The target is a probable transcriptional regulator protein of the ArsR family, from Rhizobium.

Target sequence: MIENDFFRALADPTRRAIFEKLAAGSMNASALREGMEISQPAMSQHLAVLRRAKLVREERQGRFVNYEVDPDGLALIAQWLAKYRAYWPERIAALKVLLKDMDQ

Starting binder sequence: SSLFDRIFEILDAIQRDPGSVRIKDVNALSGDDEDEEDEDASSPKGARRYAIRLLQKILKILDSIDEEDDDEAAAAKGFALLMIESWARSQ

Structure prediction before any mutation:
Amino acid sequence: MIENDFFRALADPTRRAIFEKLAAGSMNASALREGMEISQPAMSQHLAVLRRAKLVREERQGRFVNYEVDPDGLALIAQWLAKYRAYWPERIAALKVLLKDMDQ
Amino acid sequence: SSLFDRIFEILDAIQRDPGSVRIKDVNALSGDDEDEEDEDASSPKGARRYAIRLLQKILKILDSIDEEDDDEAAAAKGFALLMIESWARSQ
């Protein structure tokens, strides 16, 4: 499912760091790698995963490719956060009960 | 943050193979230095019970995290809770 894809994409700490950099502004893959200890092929692979999950998208500017946060993916994340933020204390309590019942 | 990064790695590992996760690694998330022995997770029933114990510890840690006015913590907490619920529903 598309929802499962983007949660799995953001479970990786490197991909979260990439996403946060792009949230501050669009940039190319070389600029993204600054301050990160990852190879160019690894960065390309991370960007492909994020793009497949619709969290980032490519913007071609002549011969150069910039990356930016995909508004569709961001809207989905915002809806998800709003849904869970209001219910987090109750959801944690419900999960505590569920796990305790399963542990019988 | 590095706390949530480790939480996600541990949750993912629990989903694949609970026996690969040491209680020591979960306790380290909260700075707890308790000497707890890992449980035998070699059987399916043992693995399920061990996963439940690990998830209960992680849920307690998540409950202690204040996410007010911290959008990153709020998002990460939500993702972690989804992963726990997904595991429980798959049982």
């Amino acid at each position: 499912m598309i929802e499962n894809d983007f949660f799995r994409a953001l479970a990786d700490p490197t991909r979260r760091a990439i996403f946060e950099k792009l949230a501050a502004g669009s940039m190319n893959a070389s600029a993204l790698r600054e301050g990160m200890e990852i190879s160019q092929p690894a960065m390309s692979q991370h960007l492909a995963v994020l793009r497949r999950a619709k969290l980032v998208r490519e913007e071609r500017q002549g011969r150069f490719v910039n990356y930016e946060v995909d508004p569709d993916g961001l809207a989905l994340i915002a809806q998800w956060l709003a849904k869970y933020r209001a219910y987090w204390p109750e959801r944690i309590a419900a999960l505590k009960v569920l796990l305790k019942d399963m542990d019988q | 943050s590095s706390l949530f990064d480790r939480i996600f790695e541990i949750l993912d590992a629990i989903q694949r193979d609970p026996g690969s996760v040491r209680i020591k690694d979960v306790n380290a998330l909260s700075g707890d230095d308790e000497d707890e022995e890992d449980e035998d997770a070699s059987s399916p029933k043992g693995a399920r019970r061990y996963a439940i114990r690990l998830l209960q510890k992680i849920l307690k840690i998540l409950d202690s995290i204040d996410e007010e006015d911290d959008d990153e913590a709020a998002a990460a907490k939500g993702f972690a809770l989804l992963m726990i619920e997904s595991w429980a529903r798959s049982q």

All structures and binding effects described here are predicted by computation, and none has been measured in a laboratory.

## Variant 1: L82I and Q91L

The starting design is our first reference, and we mutate its L to I at position 82 and Q to L at position 91. L82 rests against target F7, and Q91 against target M102. Together, the mutations are predicted to be roughly neutral for binding, so the reference stays.

Both new residues keep the same partners. Nearby, binder R89 reaches target L98, while binder W87 and A88 lose touch with M102 and L98, respectively. These shifts may cancel out.

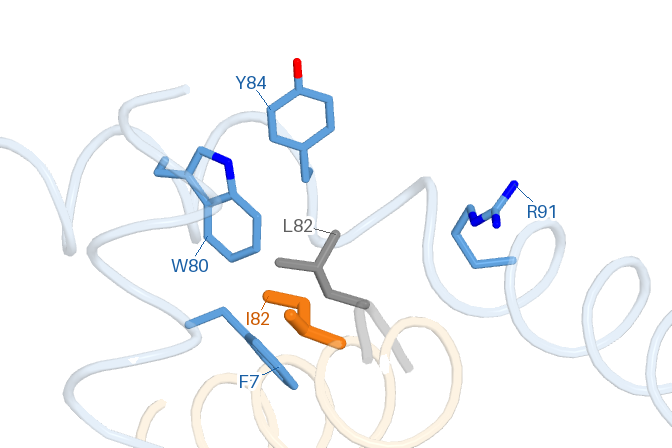
L82I near target F7, W80, Y84 and R91, with the old side chain gray, the new one orange and target residues blue. In every panel, a dashed line is a polar contact in that particular model; the text follows the consensus of the predictions, so the two can differ.

## Variant 2: L55W and L59M

In the binder's third helix, we change L to W at position 55 and L to M at position 59. L55 touches target L99, while L59 nestles among target I92, L95 and K96. Predicted affinity goes down.

The variant cannot be placed reliably on the target. A bulky tryptophan and a flexible methionine may fit this greasy surface less neatly than the leucines.

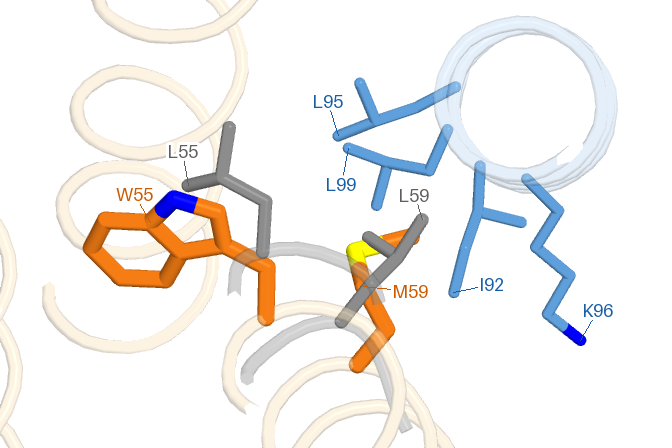
L55W and L59M beside target I92, L95, K96 and L99.

## Variant 3: L59I and A74D

Next come L to I at position 59, facing target I92, L95 and K96, and A to D at position 74, where the fourth helix meets target R85. This variant may well bind less tightly than the reference, according to the prediction.

Its placement is uncertain. Aspartate beside arginine sounds attractive, but burying a charge is costly, and isoleucine branches closer to the backbone than leucine. Either could spoil a close fit.

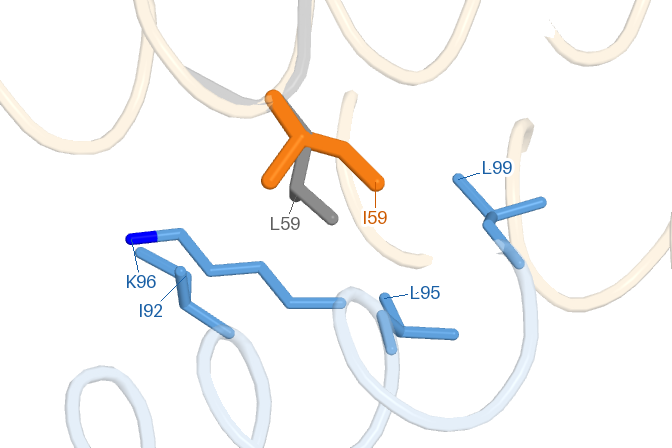
L59I overlaid on the reference pose, with target I92, L95, K96 and L99.

## Variant 4: F8L and A74P

We mutate F to L at position 8, which only grazes target R16, and A to P at position 74, which lies against target R85. With these mutations, modelled affinity falls.

No dependable binding arrangement emerges. Proline lacks the backbone hydrogen that helices use for bonding, so it may disturb the fourth helix, though the F8 mutation could also contribute.

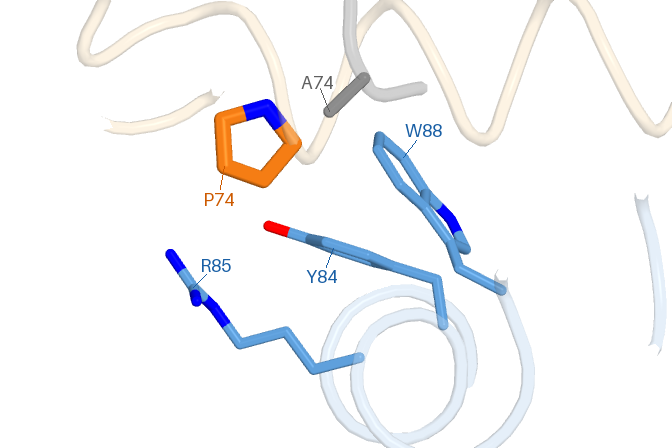
A74P beside target Y84, R85 and W88.

## Variant 5: E67D and F79I

Here we change E to D at position 67 and F to I at position 79. E67, in a loop, makes a backbone hydrogen bond to target R85, and F79 lies against target F7 and L10. The pair is predicted to benefit binding and becomes the reference.

D67 keeps the hydrogen bond and also leans against R85. I79 trades its old partners for target L81, and binder R48 settles against target M102. The smaller side chains may let the binder sit more snugly, but their contributions cannot be separated.

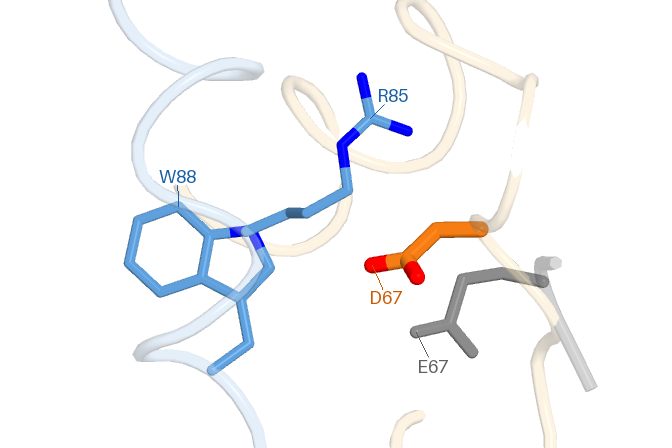
E67D beside target R85 and W88.

## Variant 6: L55M and L62F

Back in the third helix, we try L to M at position 55, which contacts target L99, and L to F at position 62, which brushes target I92. Predicted affinity drops sharply.

There is no trustworthy pose to inspect. Both replacements are hydrophobic, which suggests that shape matters here as well as greasiness.

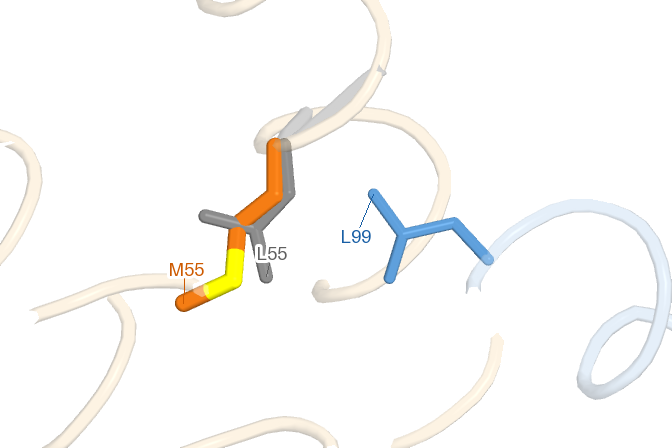
L55M overlaid on the reference pose, with target L99.

## Variant 7: D63K and W87I

This variant has D to K at position 63 and W to I at position 87. D63 touches target I92 and forms a salt bridge with target K96, while W87 lies on target M102. It is expected to bind far less tightly than the reference.

The complex is too uncertain to read contacts from. Lysine would probably repel K96, and isoleucine offers M102 less surface than tryptophan.

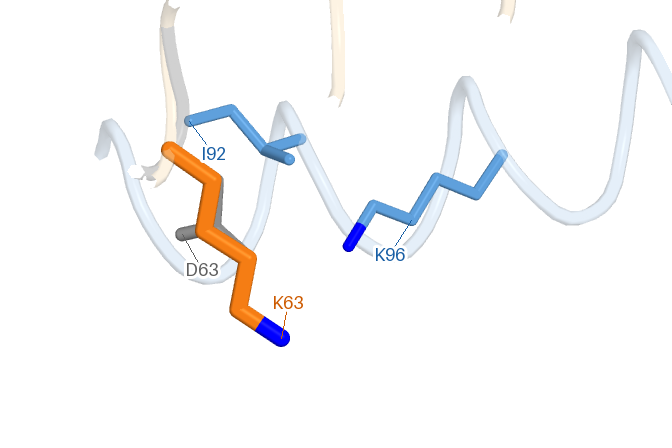
D63K overlaid on the reference pose, with target I92 and K96.

## Variant 8: R48S and E85L

We mutate R to S at position 48 and E to L at position 85. R48 rests on target M102 and hydrogen bonds to its backbone. E85 pairs with target R91 and touches target L95. Computed affinity falls steeply.

The prediction finds no convincing fit. Serine is probably too short to replace arginine's bond, and leucine cannot form a salt bridge.

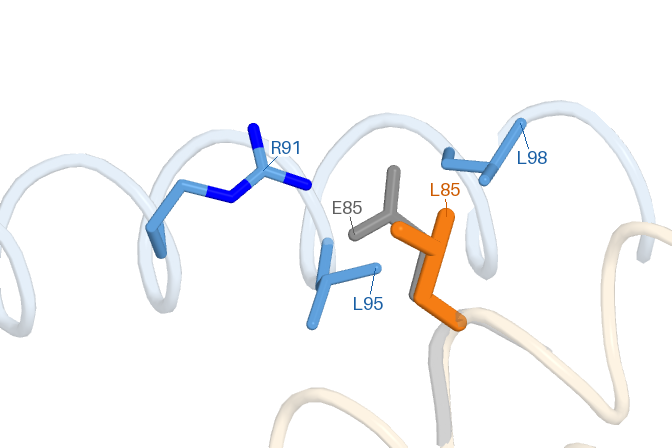
E85L overlaid on the reference pose, with target R91, L95 and L98.

## Variant 9: A75W and K77L

In the fourth helix, we change A to W at position 75 and K to L at position 77. A75 sits against target A78 and L81, and K77 lies along target W88. The mutations are predicted to be highly detrimental to binding.

Where the binder would sit is unclear. Tryptophan may overfill alanine's space, and leucine cannot mimic the attraction between lysine's charge and an aromatic ring.

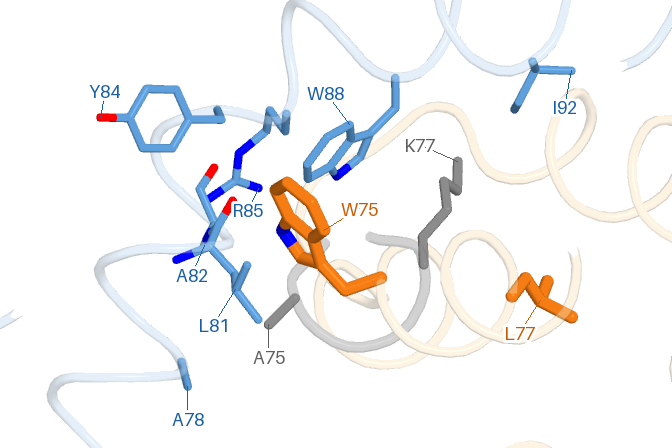
A75W and K77L overlaid on the reference pose, with target residues including A78, L81 and W88.

## Variant 10: D71W and I84Q

Now we try D to W at position 71 and I to Q at position 84. D71 touches target A82 and forms a salt bridge with target R85, while I84 contacts target L95. Predicted affinity goes down by a wide margin.

No reliable complex results. Losing the charge opposite R85 and placing a polar group beside L95 are both plausible causes.

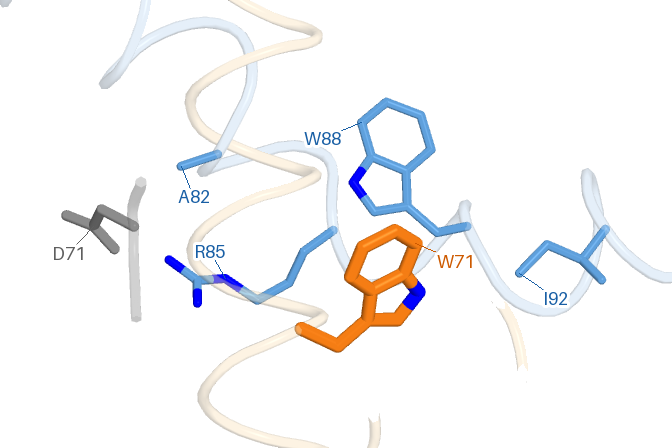
D71W overlaid on the reference pose, with target A82, R85, W88 and I92.

## Variant 11: D71W and Q91M

D to W at position 71, the partner of target R85, now comes with Q to M at position 91, which touches target M102. The prediction is for much weaker binding than the reference.

The pose is again unresolved. Tryptophan at 71 is the common thread between these two variants, making it the likelier culprit, though it is never tested alone.

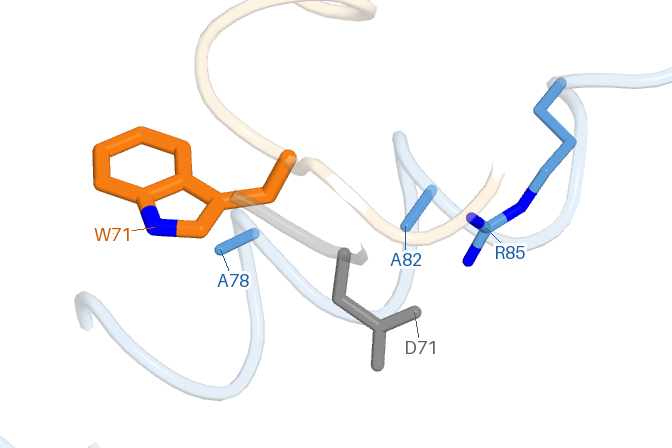
D71W overlaid on the reference pose, with target A78, A82 and R85.

## Variant 12: L62I and L81H

We change L to I at position 62, which skims target I92, and L to H at position 81, which tucks among target W88, I92 and L95. Modelled affinity falls.

The binder's position becomes doubtful. Histidine's polar ring seems a poor match for such hydrophobic surroundings, although the mutation at 62 may share the blame.

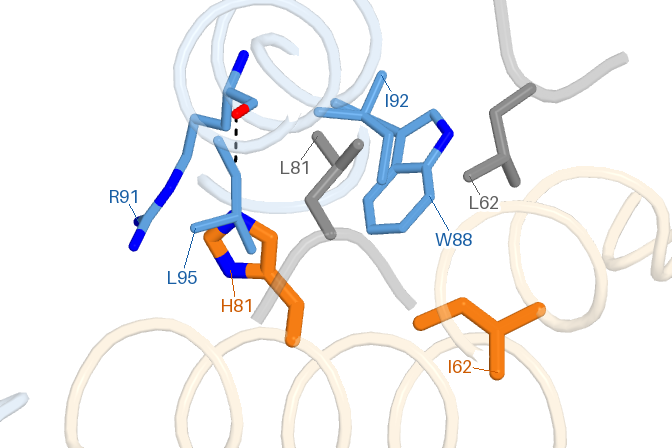
L81H and L62I beside target W88, R91, I92 and L95.

## Variant 13: K45E and L82Y

The mutations are K to E at position 45 and L to Y at position 82. Neither residue holds a steady contact with the target in the current reference. The pair is predicted to be highly beneficial for binding and becomes the new reference.

Y82 reaches target F7, R8 and A11, while E45 stays out of contact. The binder's first helix also engages: F8 lies against target R16, and D12 touches target P13 and forms a salt bridge with R16. In exchange, binder R49 loses its salt bridge to target D103, and binder R48 and D67 pack less against target M102 and R85.

Tyrosine's large ring plausibly spans a gap that leucine and isoleucine cannot, though the charge reversal at 45 may also help.

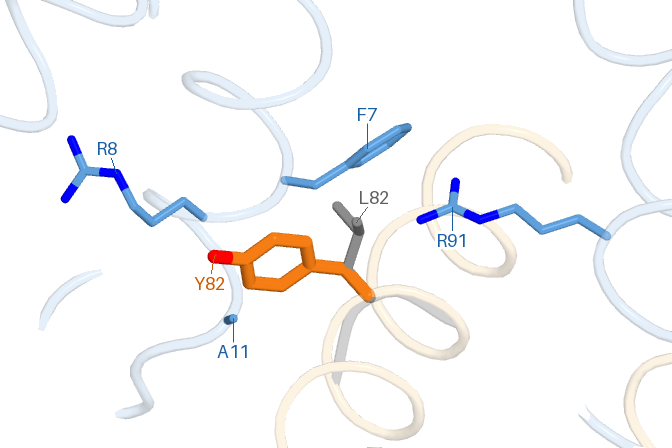
L82Y with target F7, R8, A11 and R91, the previous binder overlaid on the new pose.

## Variant 14: F8N and A74P

We mutate F to N at position 8, now resting on target R16, and A to P at position 74. A74 touches target R85 and makes a backbone hydrogen bond to target W88. Predicted affinity goes down sharply.

Both replacements keep those contacts, and binder L81 gains one with W88. However, binder D67 and D71 lose their hydrogen bond and salt bridge to R85. Proline may distort this corner, consistent with variant 4, while asparagine offers R16 no aromatic face.

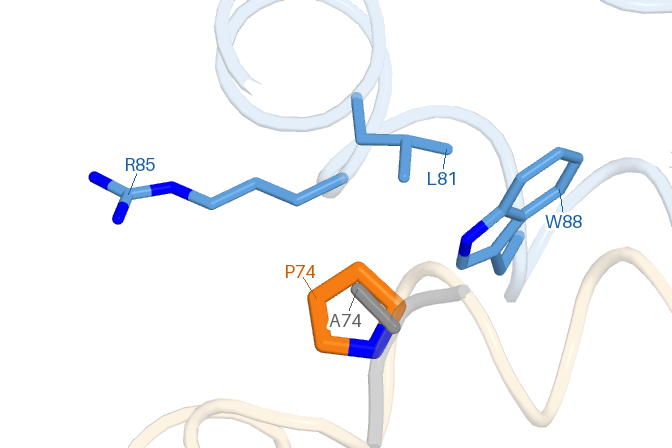
A74P beside target L81, R85 and W88.

## Variant 15: D12K and L81A

Next are D to K at position 12, which touches target P13 and pairs with R16, and L to A at position 81, which contacts target R91, I92 and L95. This variant is expected to bind far less tightly than the reference.

It has no well-defined placement. Lysine likely repels R16, and alanine could leave a hollow in the hydrophobic center of the interface.

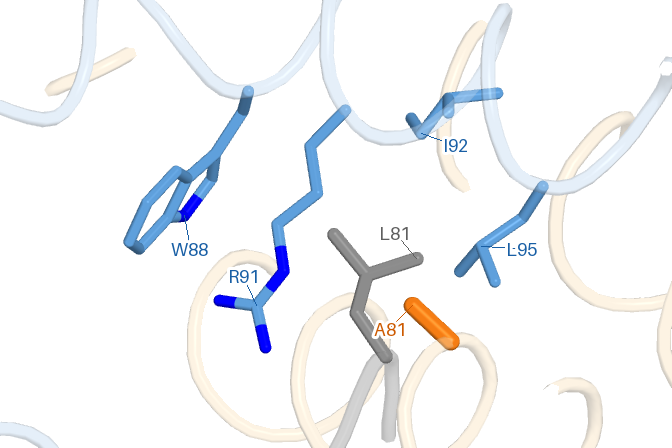
L81A overlaid on the reference pose, with target W88, R91, I92 and L95.

## Variant 16: L59F and D69H

We change L to F at position 59, which contacts target L95, K96 and L99, and D to H at position 69, a loop residue just within reach of target R85. Computed affinity falls substantially.

F59 adds target I92 to its partners, while H69 makes no lasting contact. Binder L81 gains target W88, and binder I84 gains L95 and L99. But the salt bridge from binder D63 to K96 disappears, as do the contacts of binder I52 with L99 and A74 with R85. The larger ring may shift the helix, so extra packing need not mean a better fit.

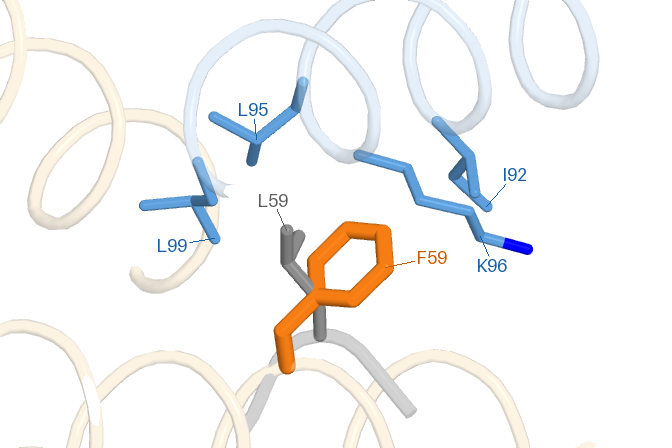
L59F beside target I92, L95, K96 and L99.

## Variant 17: F8Y and D71N

Here we try F to Y at position 8, against target R16, and D to N at position 71, the salt bridge partner of target R85. The pair is predicted to be very detrimental to binding.

No credible pose is found. Asparagine keeps aspartate's shape without its charge, so together with the tryptophan variants this suggests the charge matters. Tyrosine's added hydroxyl may also interfere.

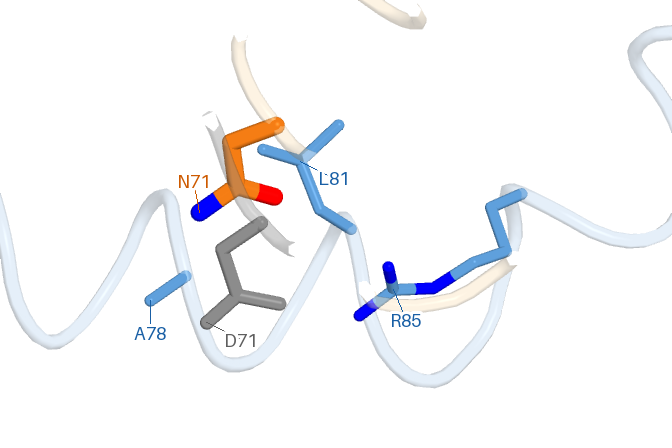
D71N overlaid on the reference pose, with target A78, L81 and R85.

## Variant 18: E9R and Q15I

In the first helix, we mutate E to R at position 9 and Q to I at position 15. Neither residue consistently touches the target. Predicted affinity goes up, and the mutations are kept.

The new residues also stay clear of the target, so contacts do not explain the gain. An effect on the binder's own fold or charge is possible.

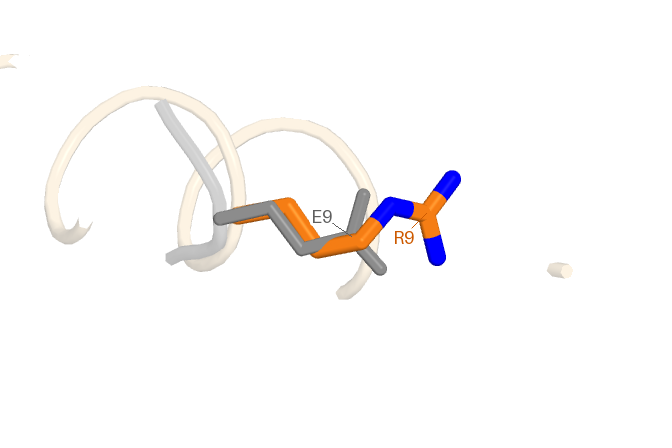
E9R, with no target residue close enough to be drawn.

## What the target wants

Variant 18 is the best design overall, carrying E9R, Q15I, K45E, E67D, F79I and L82Y. Its interface is modelled with confidence, and its predicted binding is far better than the starting design's.

Final binder sequence: SSLFDRIFRILDAIIRDPGSVRIKDVNALSGDDEDEEDEDASSPEGARRYAIRLLQKILKILDSIDDEDDDEAAAAKGIALYMIESWARSQ

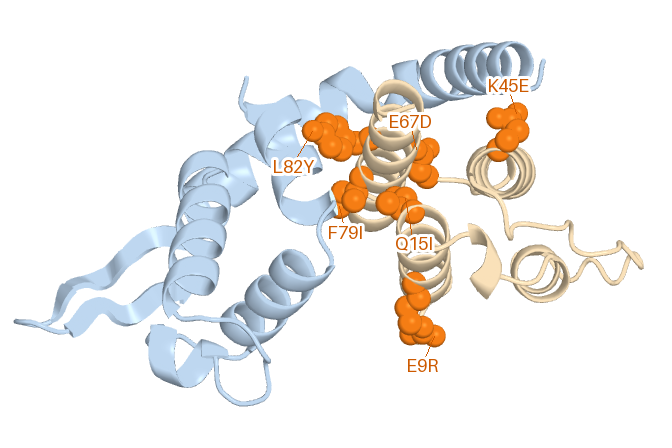
The final complex, with the target pale blue, the binder pale orange and side chains that differ from the start as orange spheres.

The predictions favor close-fitting hydrophobic side chains along target I92, L95, L99 and M102. Binder leucines at 59 and 81 sit at the center, with I52, W87 and A88 covering the M102 end. On the target's F7 to A11 patch, they favor tyrosine at binder position 82, with I79 alongside.

Around that core, they favor acidic binder residues facing the target's positive charges: D12 with R16, D63 with K96, D71 with R85 and E85 with R91. Binder F8 covers target R16, while binder R48 and D67 add hydrogen bonds to target M102 and R85.

Because mutations come in pairs, each individual preference is an inference. Still, the predictions argue against removing or reversing those acidic charges, replacing the small alanines at binder positions 74 and 75, and reshaping the leucines at 55, 59, 62 and 81, even with other hydrophobic residues.